Reshaping an antibody Fv against a phage gp6-like head-tail connector protein

The target was this sequence from a phage gp6-like head-tail connector protein: MVVTLNEMKNYLRVDYDEDDALIESIIGASERLCMDVVRMDSLEEFSAVENAKISVLYAAAYLYEHREEADHRALTLTLRALLFGARKEAF

The starting binder was this antibody Fv: VH: QVQLVQSGAEVKKPGASVKVSCKASGYTFTDVLINWVRQATGQGLEWMGWMDPDDGGAGYAQKFQGRVTMTRNTSISTAYMELSSLRSEDTAVYYCARPSDDEQLYYINRMGVWGQGTTVTVSS VL: QSVLTQPPSVSAAPGQKVTISCSGSSSINEDNSFYWYQQLPGTAPKLLIYSDSNRPSGIPDRFSGSKSGTSATLGITGLQTGDEADYYCGTLDIRGGVSVVFGGGTKLTVL

The two are predicted to dock like this:
Amino acid sequence: MVVTLNEMKNYLRVDYDEDDALIESIIGASERLCMDVVRMDSLEEFSAVENAKISVLYAAAYLYEHREEADHRALTLTLRALLFGARKEAF
Amino acid sequence: QVQLVQSGAEVKKPGASVKVSCKASGYTFTDVLINWVRQATGQGLEWMGWMDPDDGGAGYAQKFQGRVTMTRNTSISTAYMELSSLRSEDTAVYYCARPSDDEQLYYINRMGVWGQGTTVTVSS
Amino acid sequence: QSVLTQPPSVSAAPGQKVTISCSGSSSINEDNSFYWYQQLPGTAPKLLIYSDSNRPSGIPDRFSGSKSGTSATLGITGLQTGDEADYYCGTLDIRGGVSVVFGGGTKLTVL
Repeated sequence: MVVTLNEMKNYLRVDYDEDDALIESIIGASERLCMDVVRMDSLEEFSAVENAKISVLYAAAYLYEHREEADHRALTLTLRALLFGARKEAF
Repeated sequence: QVQLVQSGAEVKKPGASVKVSCKASGYTFTDVLINWVRQATGQGLEWMGWMDPDDGGAGYAQKFQGRVTMTRNTSISTAYMELSSLRSEDTAVYYCARPSDDEQLYYINRMGVWGQGTTVTVSS
Repeated sequence: QSVLTQPPSVSAAPGQKVTISCSGSSSINEDNSFYWYQQLPGTAPKLLIYSDSNRPSGIPDRFSGSKSGTSATLGITGLQTGDEADYYCGTLDIRGGVSVVFGGGTKLTVL
């Protein structure tokens, strides 16, 4: 597990519970997106990557604020920069 | 070995543009991101952005958004940084830098290989 | 308002130990990794410490790094006159987009 619900709520500065299910869904989507960028199948393997947590925080915050109008190409490009060193093809 | 060699010093007038080149050698140019960092005389380091040579994707620091373009020519293993609408405050040494080769972990903030720097002077 | 704050200067005698602090603002996530760069006069910066405490090949073990919360510390033991340089901490700032941020730098003088 890379980012917990409570960590994400603290990062977003959300102090109410009405969005908990949404935020959990966005965390899961963000973890999968980051894992796709680095071409990893295992959340345990991904959790050991440098910048894994801050990448998930970034992606989840972006999607929480912009999910209906999200620019997924721009998001993926940014995650590529954060996670470039962990991409499995080079390893 | 792995090197980044930059173009020579430039003197420009306010309002002009400058394009600094950074020629890579000793590695596969398209495998590794390039950062651009500048440093005004007697000042600290200032990150400007990054560029992925594989597809030309780039991200820029907000301060430079709209004035900076980072590109490459993969056939000559060369990265470029172009800064437009120059002001006297843009007078600085401009560096290209790439992630370190250690353990083949090329994280963007692990800038282990730096070019020699290019002095850009903006004066009337 | 700097994201990373360093003392402007430190000094110590040859053979002594010095530490250089790097304090992150409240905007820095405690899970961010810290990096250190050495810049000798008239040269490009050189990566000294990565991922809080690791040394690249060729960096002697008298250079050390550590992190506590959102703050990082560079330690240098056995000071040599060749260590006179500017030292910069760095980290990532992911709020409002991704950027690399540097501290303002610390000038080390070996007296």

Numbering is sequential along each chain. Antibody residues carry the label VH or VL, and all others belong to the target. The structures and binding effects described here were predicted by computer, not measured.

The starting site combined helical residues, including I54, Y58, R80, A81 and L82, with loops around E50 and F84. VH D52 and VH D55 formed salt bridges with R80, CDR-H3 reached across the loops, and CDR-L3 covered a largely hydrophobic helical patch. Each variant was made from the best design so far, called the template, and compared with it.

The first variant carried VH I108F in CDR-H3, where the isoleucine rested against target A81. The binder bearing this replacement was predicted to stick to the target better than the starting design, and it became the template. The phenylalanine kept A81 and also reached L82, suggesting that its larger ring covered more of this nonpolar surface.

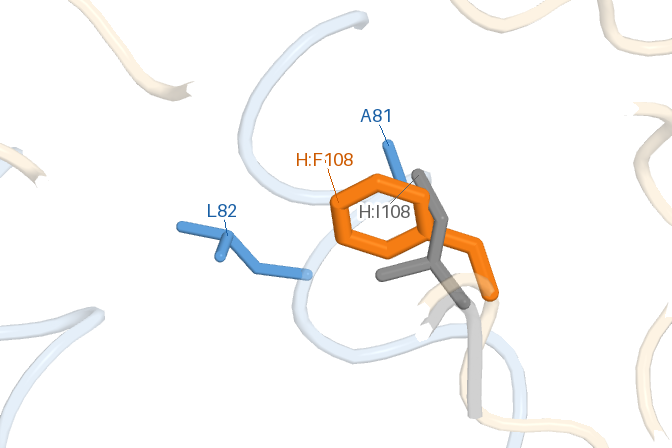
VH I108F beside target A81 and L82, with the old side chain gray, the new one orange and target residues blue. Each close-up shows one of several predicted models, with close polar atoms joined by dashes; the description keeps to bonds found in a majority of the models.

The next variant combined VH V32Y and VH Y106S. The valine only grazed target F84, while the tyrosine lay against it. The modelled complex bound about as tightly as the template, which was kept. VH Y32 merely brushed F84, VH S106 brushed F84 and G85, and VH Y107 lost its packing with V49 and A86. Either those contacts mattered little or opposing effects cancelled.

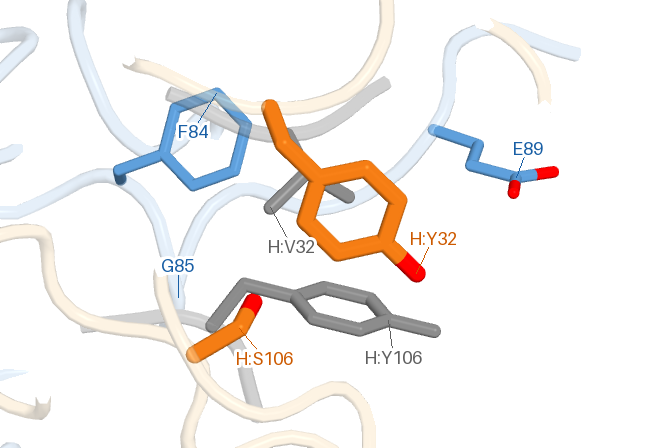
VH Y106S and VH V32Y with target F84, G85 and E89.

VH L105Y and VH Y107G came together in CDR-H3. The leucine scarcely reached target G85, whereas the tyrosine touched V49, E50, G85 and A86 and hydrogen-bonded to the E50 backbone. With both replacements included, the binder was expected to outbind the template by a wide margin, and it took the template's place. VH Y105 settled among V38, M40, V49 and F84, and VH V32 met A86. New backbone-to-backbone hydrogen bonds joined VH G107 to L82, VH D31 to R87 and VH L33 to G85, although VL S33 lost its bond to E50. The ring probably filled a hydrophobic pocket while glycine let the backbones approach, but neither replacement was tested alone.

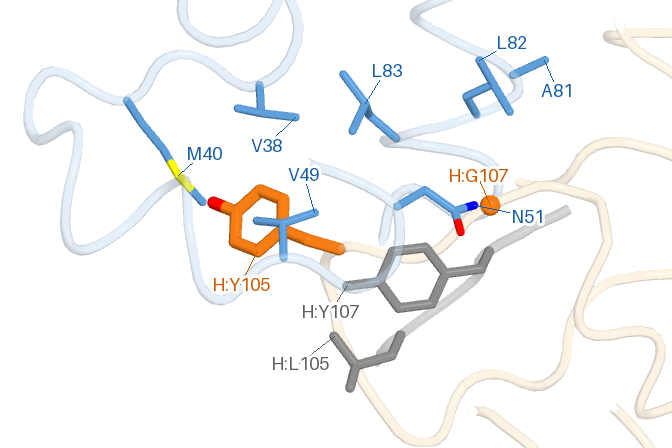
VH Y107G and VH L105Y with target V38, M40, V49, N51, A81, L82 and L83.

VH Y105F then removed the hydroxyl from the ring lying among target V38, M40, V49 and F84. For this binder, the replacement was predicted to be binding-neutral, and the template kept tyrosine. Phenylalanine touched the same residues, and VH P99 gained contact with G85. The ring therefore seemed to matter more than its hydroxyl.

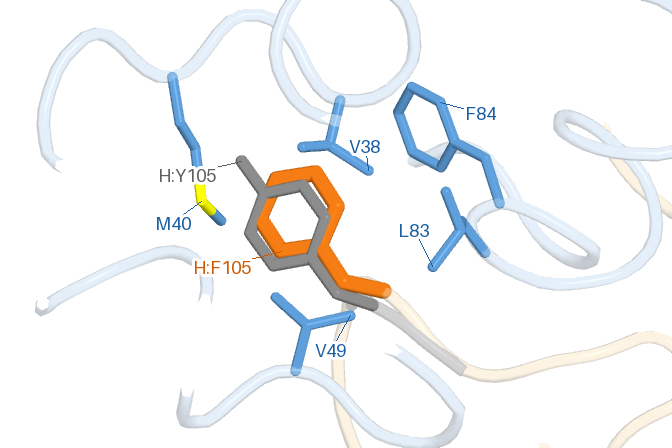
VH Y105F with target V38, M40, V49, L83 and F84.

Another variant paired VH Y105N with VH F108E. The tyrosine occupied that same pocket, and the phenylalanine covered target A81 and L82 while bonding backbone to backbone with A81. The computed effect on binding, judged against the template, was a large reduction, and the pair was dropped. VH N105 made no lasting contact, VH E108 lay against E50, F84 and G85, and the antibody shifted on the target. New hydrogen bonds from the glutamate to N51 and the F84 and G85 backbones apparently could not repay the lost hydrophobic burial, though each replacement's share was unknown.

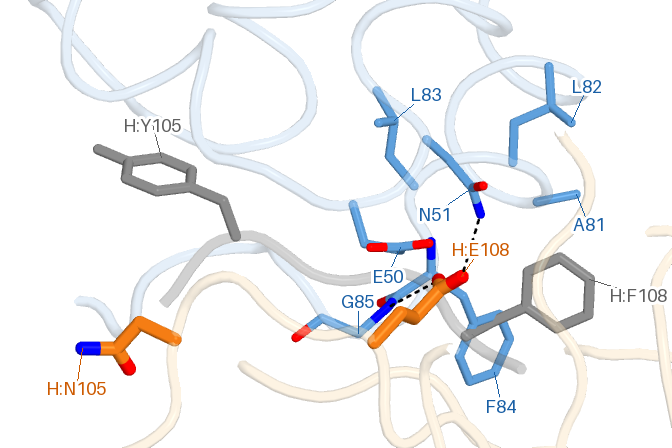
VH F108E and VH Y105N, with the old binder laid onto the new pose, beside target E50, N51 and A81 through G85.

VL G97K replaced a CDR-L3 glycine that skimmed target Y58. The binder bearing it was predicted to stick about as well as the template, which stayed unchanged. The lysine found no steady partner, so its long, charged side chain probably remained in solvent.

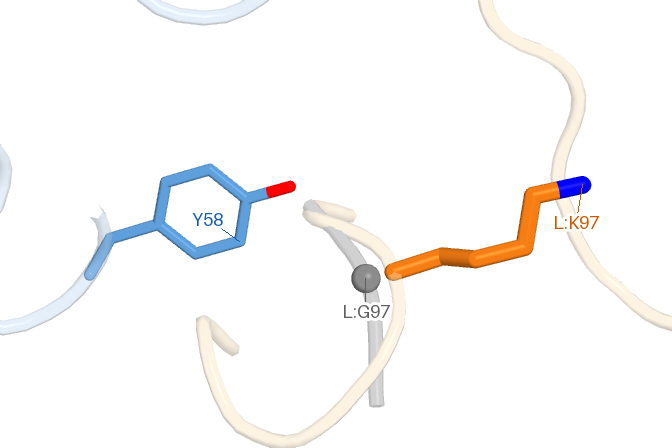
VL G97K with target Y58.

In the same loop, VL L92Y replaced a leucine that in this template leaned on target L82. The resulting complex was predicted to bind far less tightly, so leucine stayed. Tyrosine pressed against N51 and I54 and hydrogen-bonded to N51, while VH N109 lost its own bond to N51. The bulkier residue seemed to give up a good nonpolar fit merely to displace an existing polar partner.

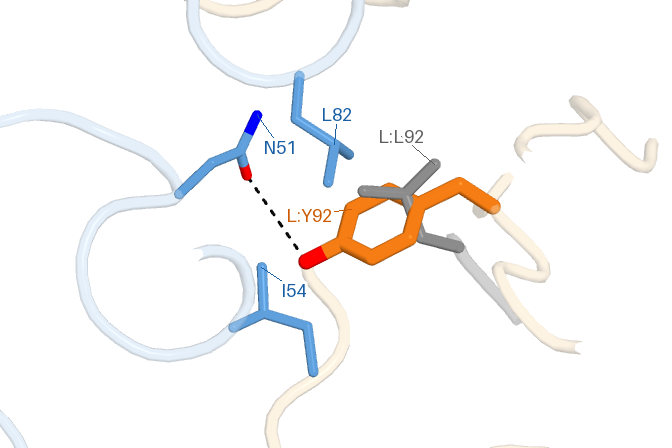
VL L92Y with target N51, I54 and L82.

VH W50Y was tried with VH D102Q. The CDR-H2 tryptophan touched target L77 and A81, and the CDR-H3 aspartate had no regular partner. With these included, the binder was expected to track the template closely, and neither was adopted. VH Y50 kept only A81, VH Q102 stayed free, and VH Y105 gained a hydrogen bond to the V38 backbone. A smaller aromatic ring appeared adequate, at least in this pairing.

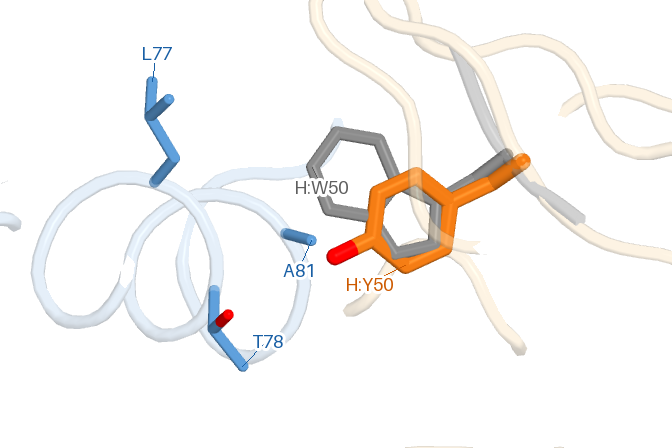
VH W50Y with target L77, T78 and A81.

VL S51P replaced a CDR-L2 serine that hydrogen-bonded to target E50. For this binder, the change was modelled as binding-neutral and was not carried forward. Proline, which has no hydroxyl, only grazed E50. The serine's bond may have added little, since water can readily replace an exposed hydrogen bond.

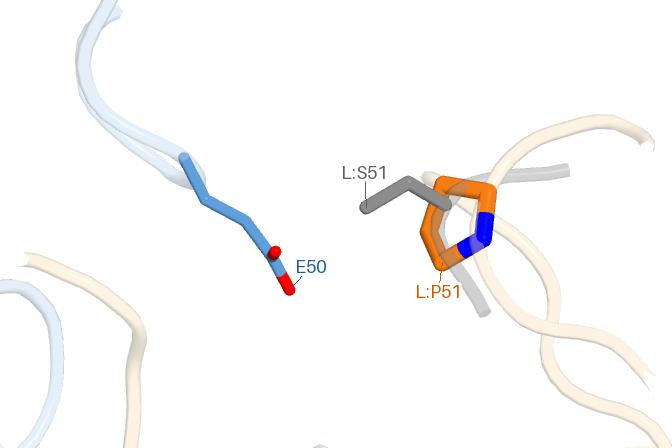
VL S51P with target E50.

VL Y35N changed another hydrogen-bond partner of target E50, this time in CDR-L1. Its predicted effect on binding was neutral, leaving the template as it was. The shorter asparagine made no stable contact, and VH Y106 also lost its packing against E50. Individual contacts with this glutamate again looked dispensable.

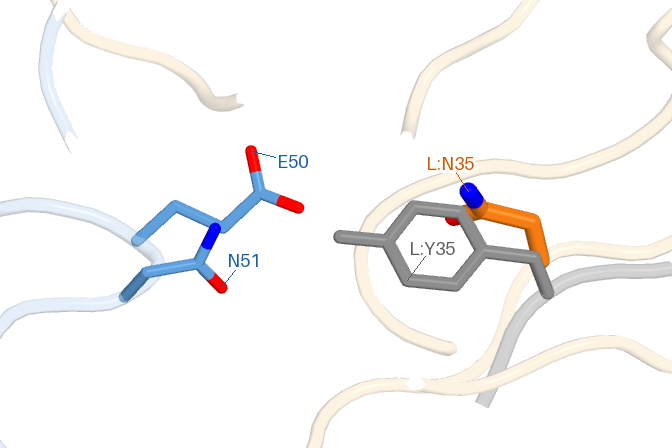
VL Y35N with target E50 and N51.

VH E103K reversed the charge of a CDR-H3 glutamate lying near the likewise negative target E50. The binder bearing lysine was predicted to hold the target about as well as the template, which was retained. The like-charge pairing disappeared, but no lasting contact took its place. Any repulsion had probably been weak or screened by solvent.

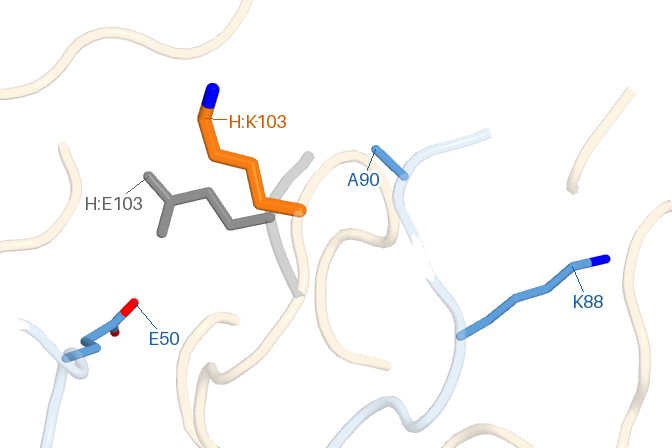
VH E103K with target E50, K88 and A90.

VH D55T came with VH S100E. The CDR-H2 aspartate formed a salt bridge with target R80, while the CDR-H3 serine had no steady contact. The computed complex bound about as tightly as the template, and both replacements were set aside. VH T55 rested on L77, VH E100 found no partner, and VH G107 lost its backbone bond to L82. The new packing may have offset the losses, or VH D52 may have sufficed as a partner for R80.

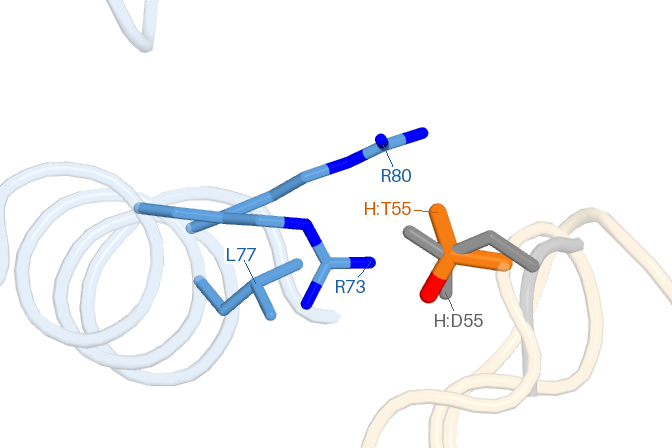
VH D55T with target R73, L77 and R80.

VL R95W replaced a CDR-L3 arginine that lay against target Y11 and near the positive charge of R13. With tryptophan included, predicted binding stayed close to that of the template, which kept arginine. The new ring leaned on R13, the VL I94 backbone bonded to Y11, and VH Q104 met K88. This looked like an exchange of contacts of similar worth.

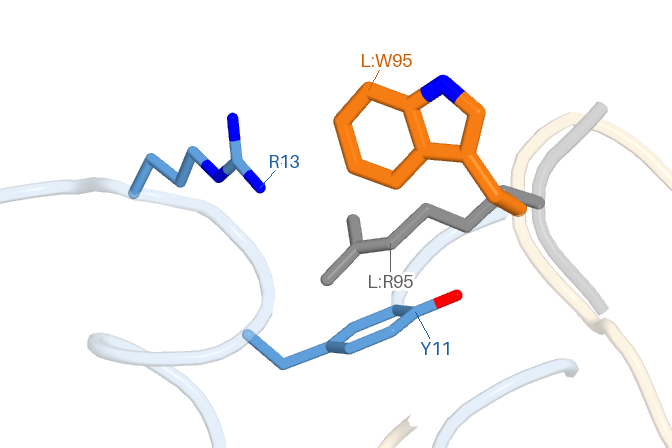
VL R95W with target Y11 and R13.

VL N32L and VL V98F were introduced together. The CDR-L1 asparagine brushed target I54, and the CDR-L3 valine nestled among Y58, T78 and L82. For this binder, the pair was predicted to hinder binding severely and was discarded. VL L32 sat against I54, VL F98 touched A81 and L82, and the antibody shifted. VH D54 gained a salt bridge with R39, but the backbone bond between VH D31 and R87 was lost. Phenylalanine may have been too large for the valine's niche, although the leucine could also have contributed.

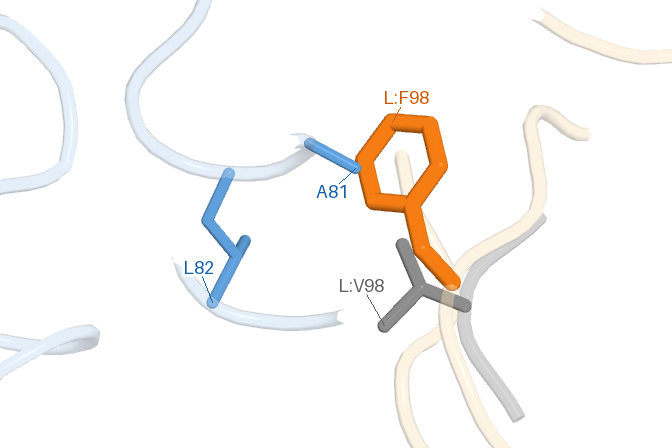
VL V98F, with the old binder laid onto the new pose, beside target A81 and L82.

VH S100P replaced the CDR-H3 serine that had no regular target partner. The modelled effect on binding, judged against the template, was neutral, and serine stayed. Proline made no steady contact either, and the loop apparently accepted its stiffer backbone without benefit.

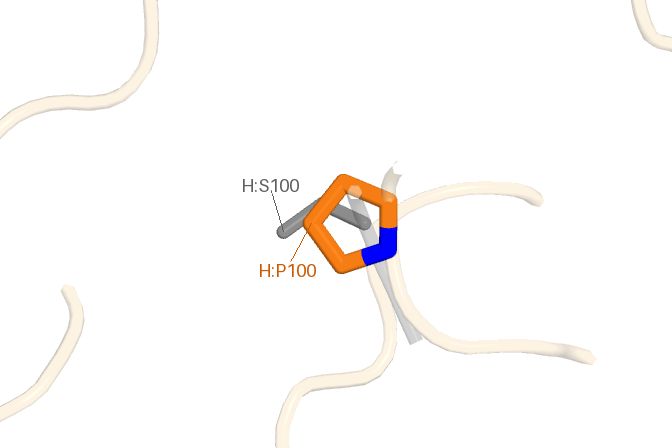
VH S100P, with no target residue close enough to be drawn.

VL G97V revisited the glycine at the edge of target Y58. The binder bearing valine was expected to stick about as well as the template, which again stood. Valine made no lasting contact, although VH D101 gained one with K88. As with lysine earlier, a side chain here seemed to have little to grip.

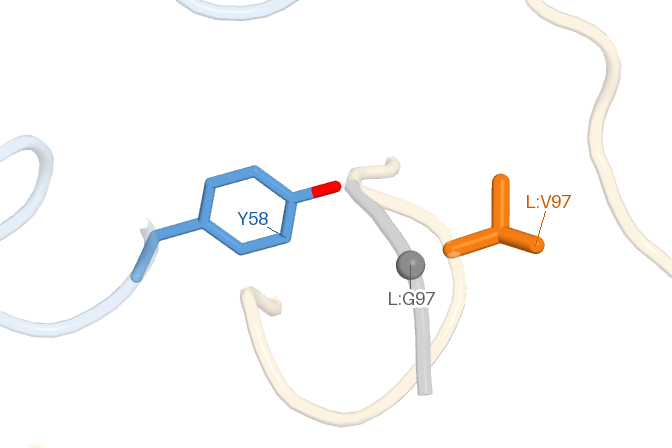
VL G97V with target Y58.

VH T28N was combined with VL L92S. The CDR-H1 threonine had no stable contact, and the leucine lay against target L82. This complex was predicted to bind far less tightly than the template, and the variant was dropped. VH N28 remained unengaged, while VL S92 left L82 and only skimmed I54. Lost hydrophobic packing at the leucine was the likelier cause, though the serine was not tested alone.

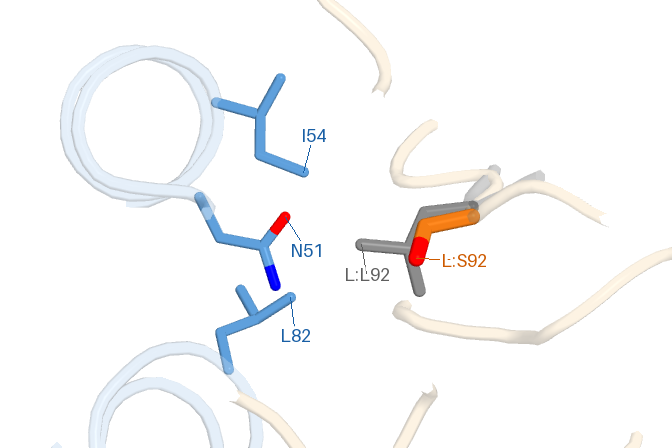
VL L92S with target N51, I54 and L82.

VH Y106S was then tried by itself. In this template, the tyrosine lay against target E50 and A86, and its backbone bonded to those of L83 and G85. With serine included, the binder was predicted to outbind the template, and it became the new one. VH S106 bonded backbone to backbone with G85 and A86, the VH G107 backbone exchanged L82 for E50, and VL D31 came near the like-charged E7. A small residue probably let the remodelled loop fit the target backbone better. The same replacement had brought no gain earlier, but it was then accompanied by VH V32Y and had different neighbours in the loop.

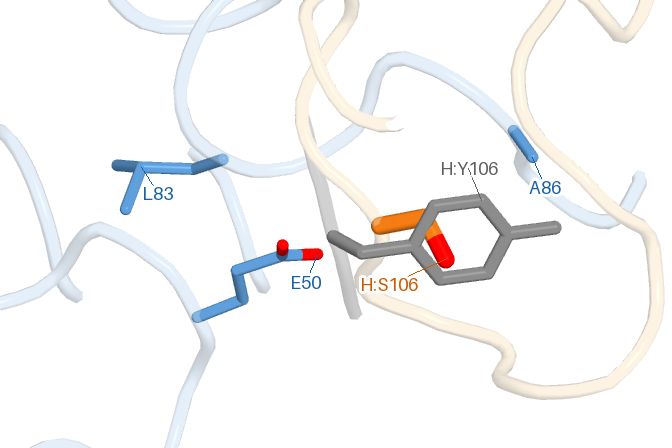
VH Y106S with target E50, L83 and A86.

That variant was the best overall, carrying VH L105Y, VH Y106S, VH Y107G and VH I108F with VL unchanged. Its interface was modelled with confidence, and it was predicted to bind far better than the starting design. Its sequence was: VH: QVQLVQSGAEVKKPGASVKVSCKASGYTFTDVLINWVRQATGQGLEWMGWMDPDDGGAGYAQKFQGRVTMTRNTSISTAYMELSSLRSEDTAVYYCARPSDDEQYSGFNRMGVWGQGTTVTVSS VL: QSVLTQPPSVSAAPGQKVTISCSGSSSINEDNSFYWYQQLPGTAPKLLIYSDSNRPSGIPDRFSGSKSGTSATLGITGLQTGDEADYYCGTLDIRGGVSVVFGGGTKLTVL

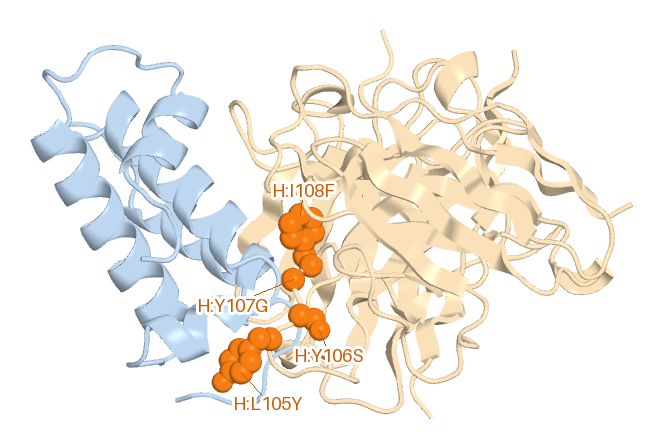
The whole final complex, with the target pale blue, the binder pale orange and side chains that differ from the start as orange spheres.

The predictions favored a CDR-H3 with aromatic anchors on either side of small residues. Tyrosine or phenylalanine at VH 105 suited the pocket of target V38, M40, V49 and F84, and phenylalanine at VH 108 suited A81 and L82. Between them, VH S106 and VH G107 engaged the target through their backbones, while VH D31 and VH L33 added backbone bonds to R87 and G85. On the helical patch, the favored designs kept aliphatic side chains at VL L92 and VL V98, along with the untested VL I94.

Individual polar contacts from VL Y35, VL S51 and VH D55 appeared replaceable, and changes at VH 100, VH 103, VL 95 and VL 97 offered no predicted gain. The predictions argued against making both aromatic anchors polar and against tyrosine at VL 92. On the evidence of paired replacements, they also discouraged serine at VL 92 and added bulk at VL 32 and VL 98 together.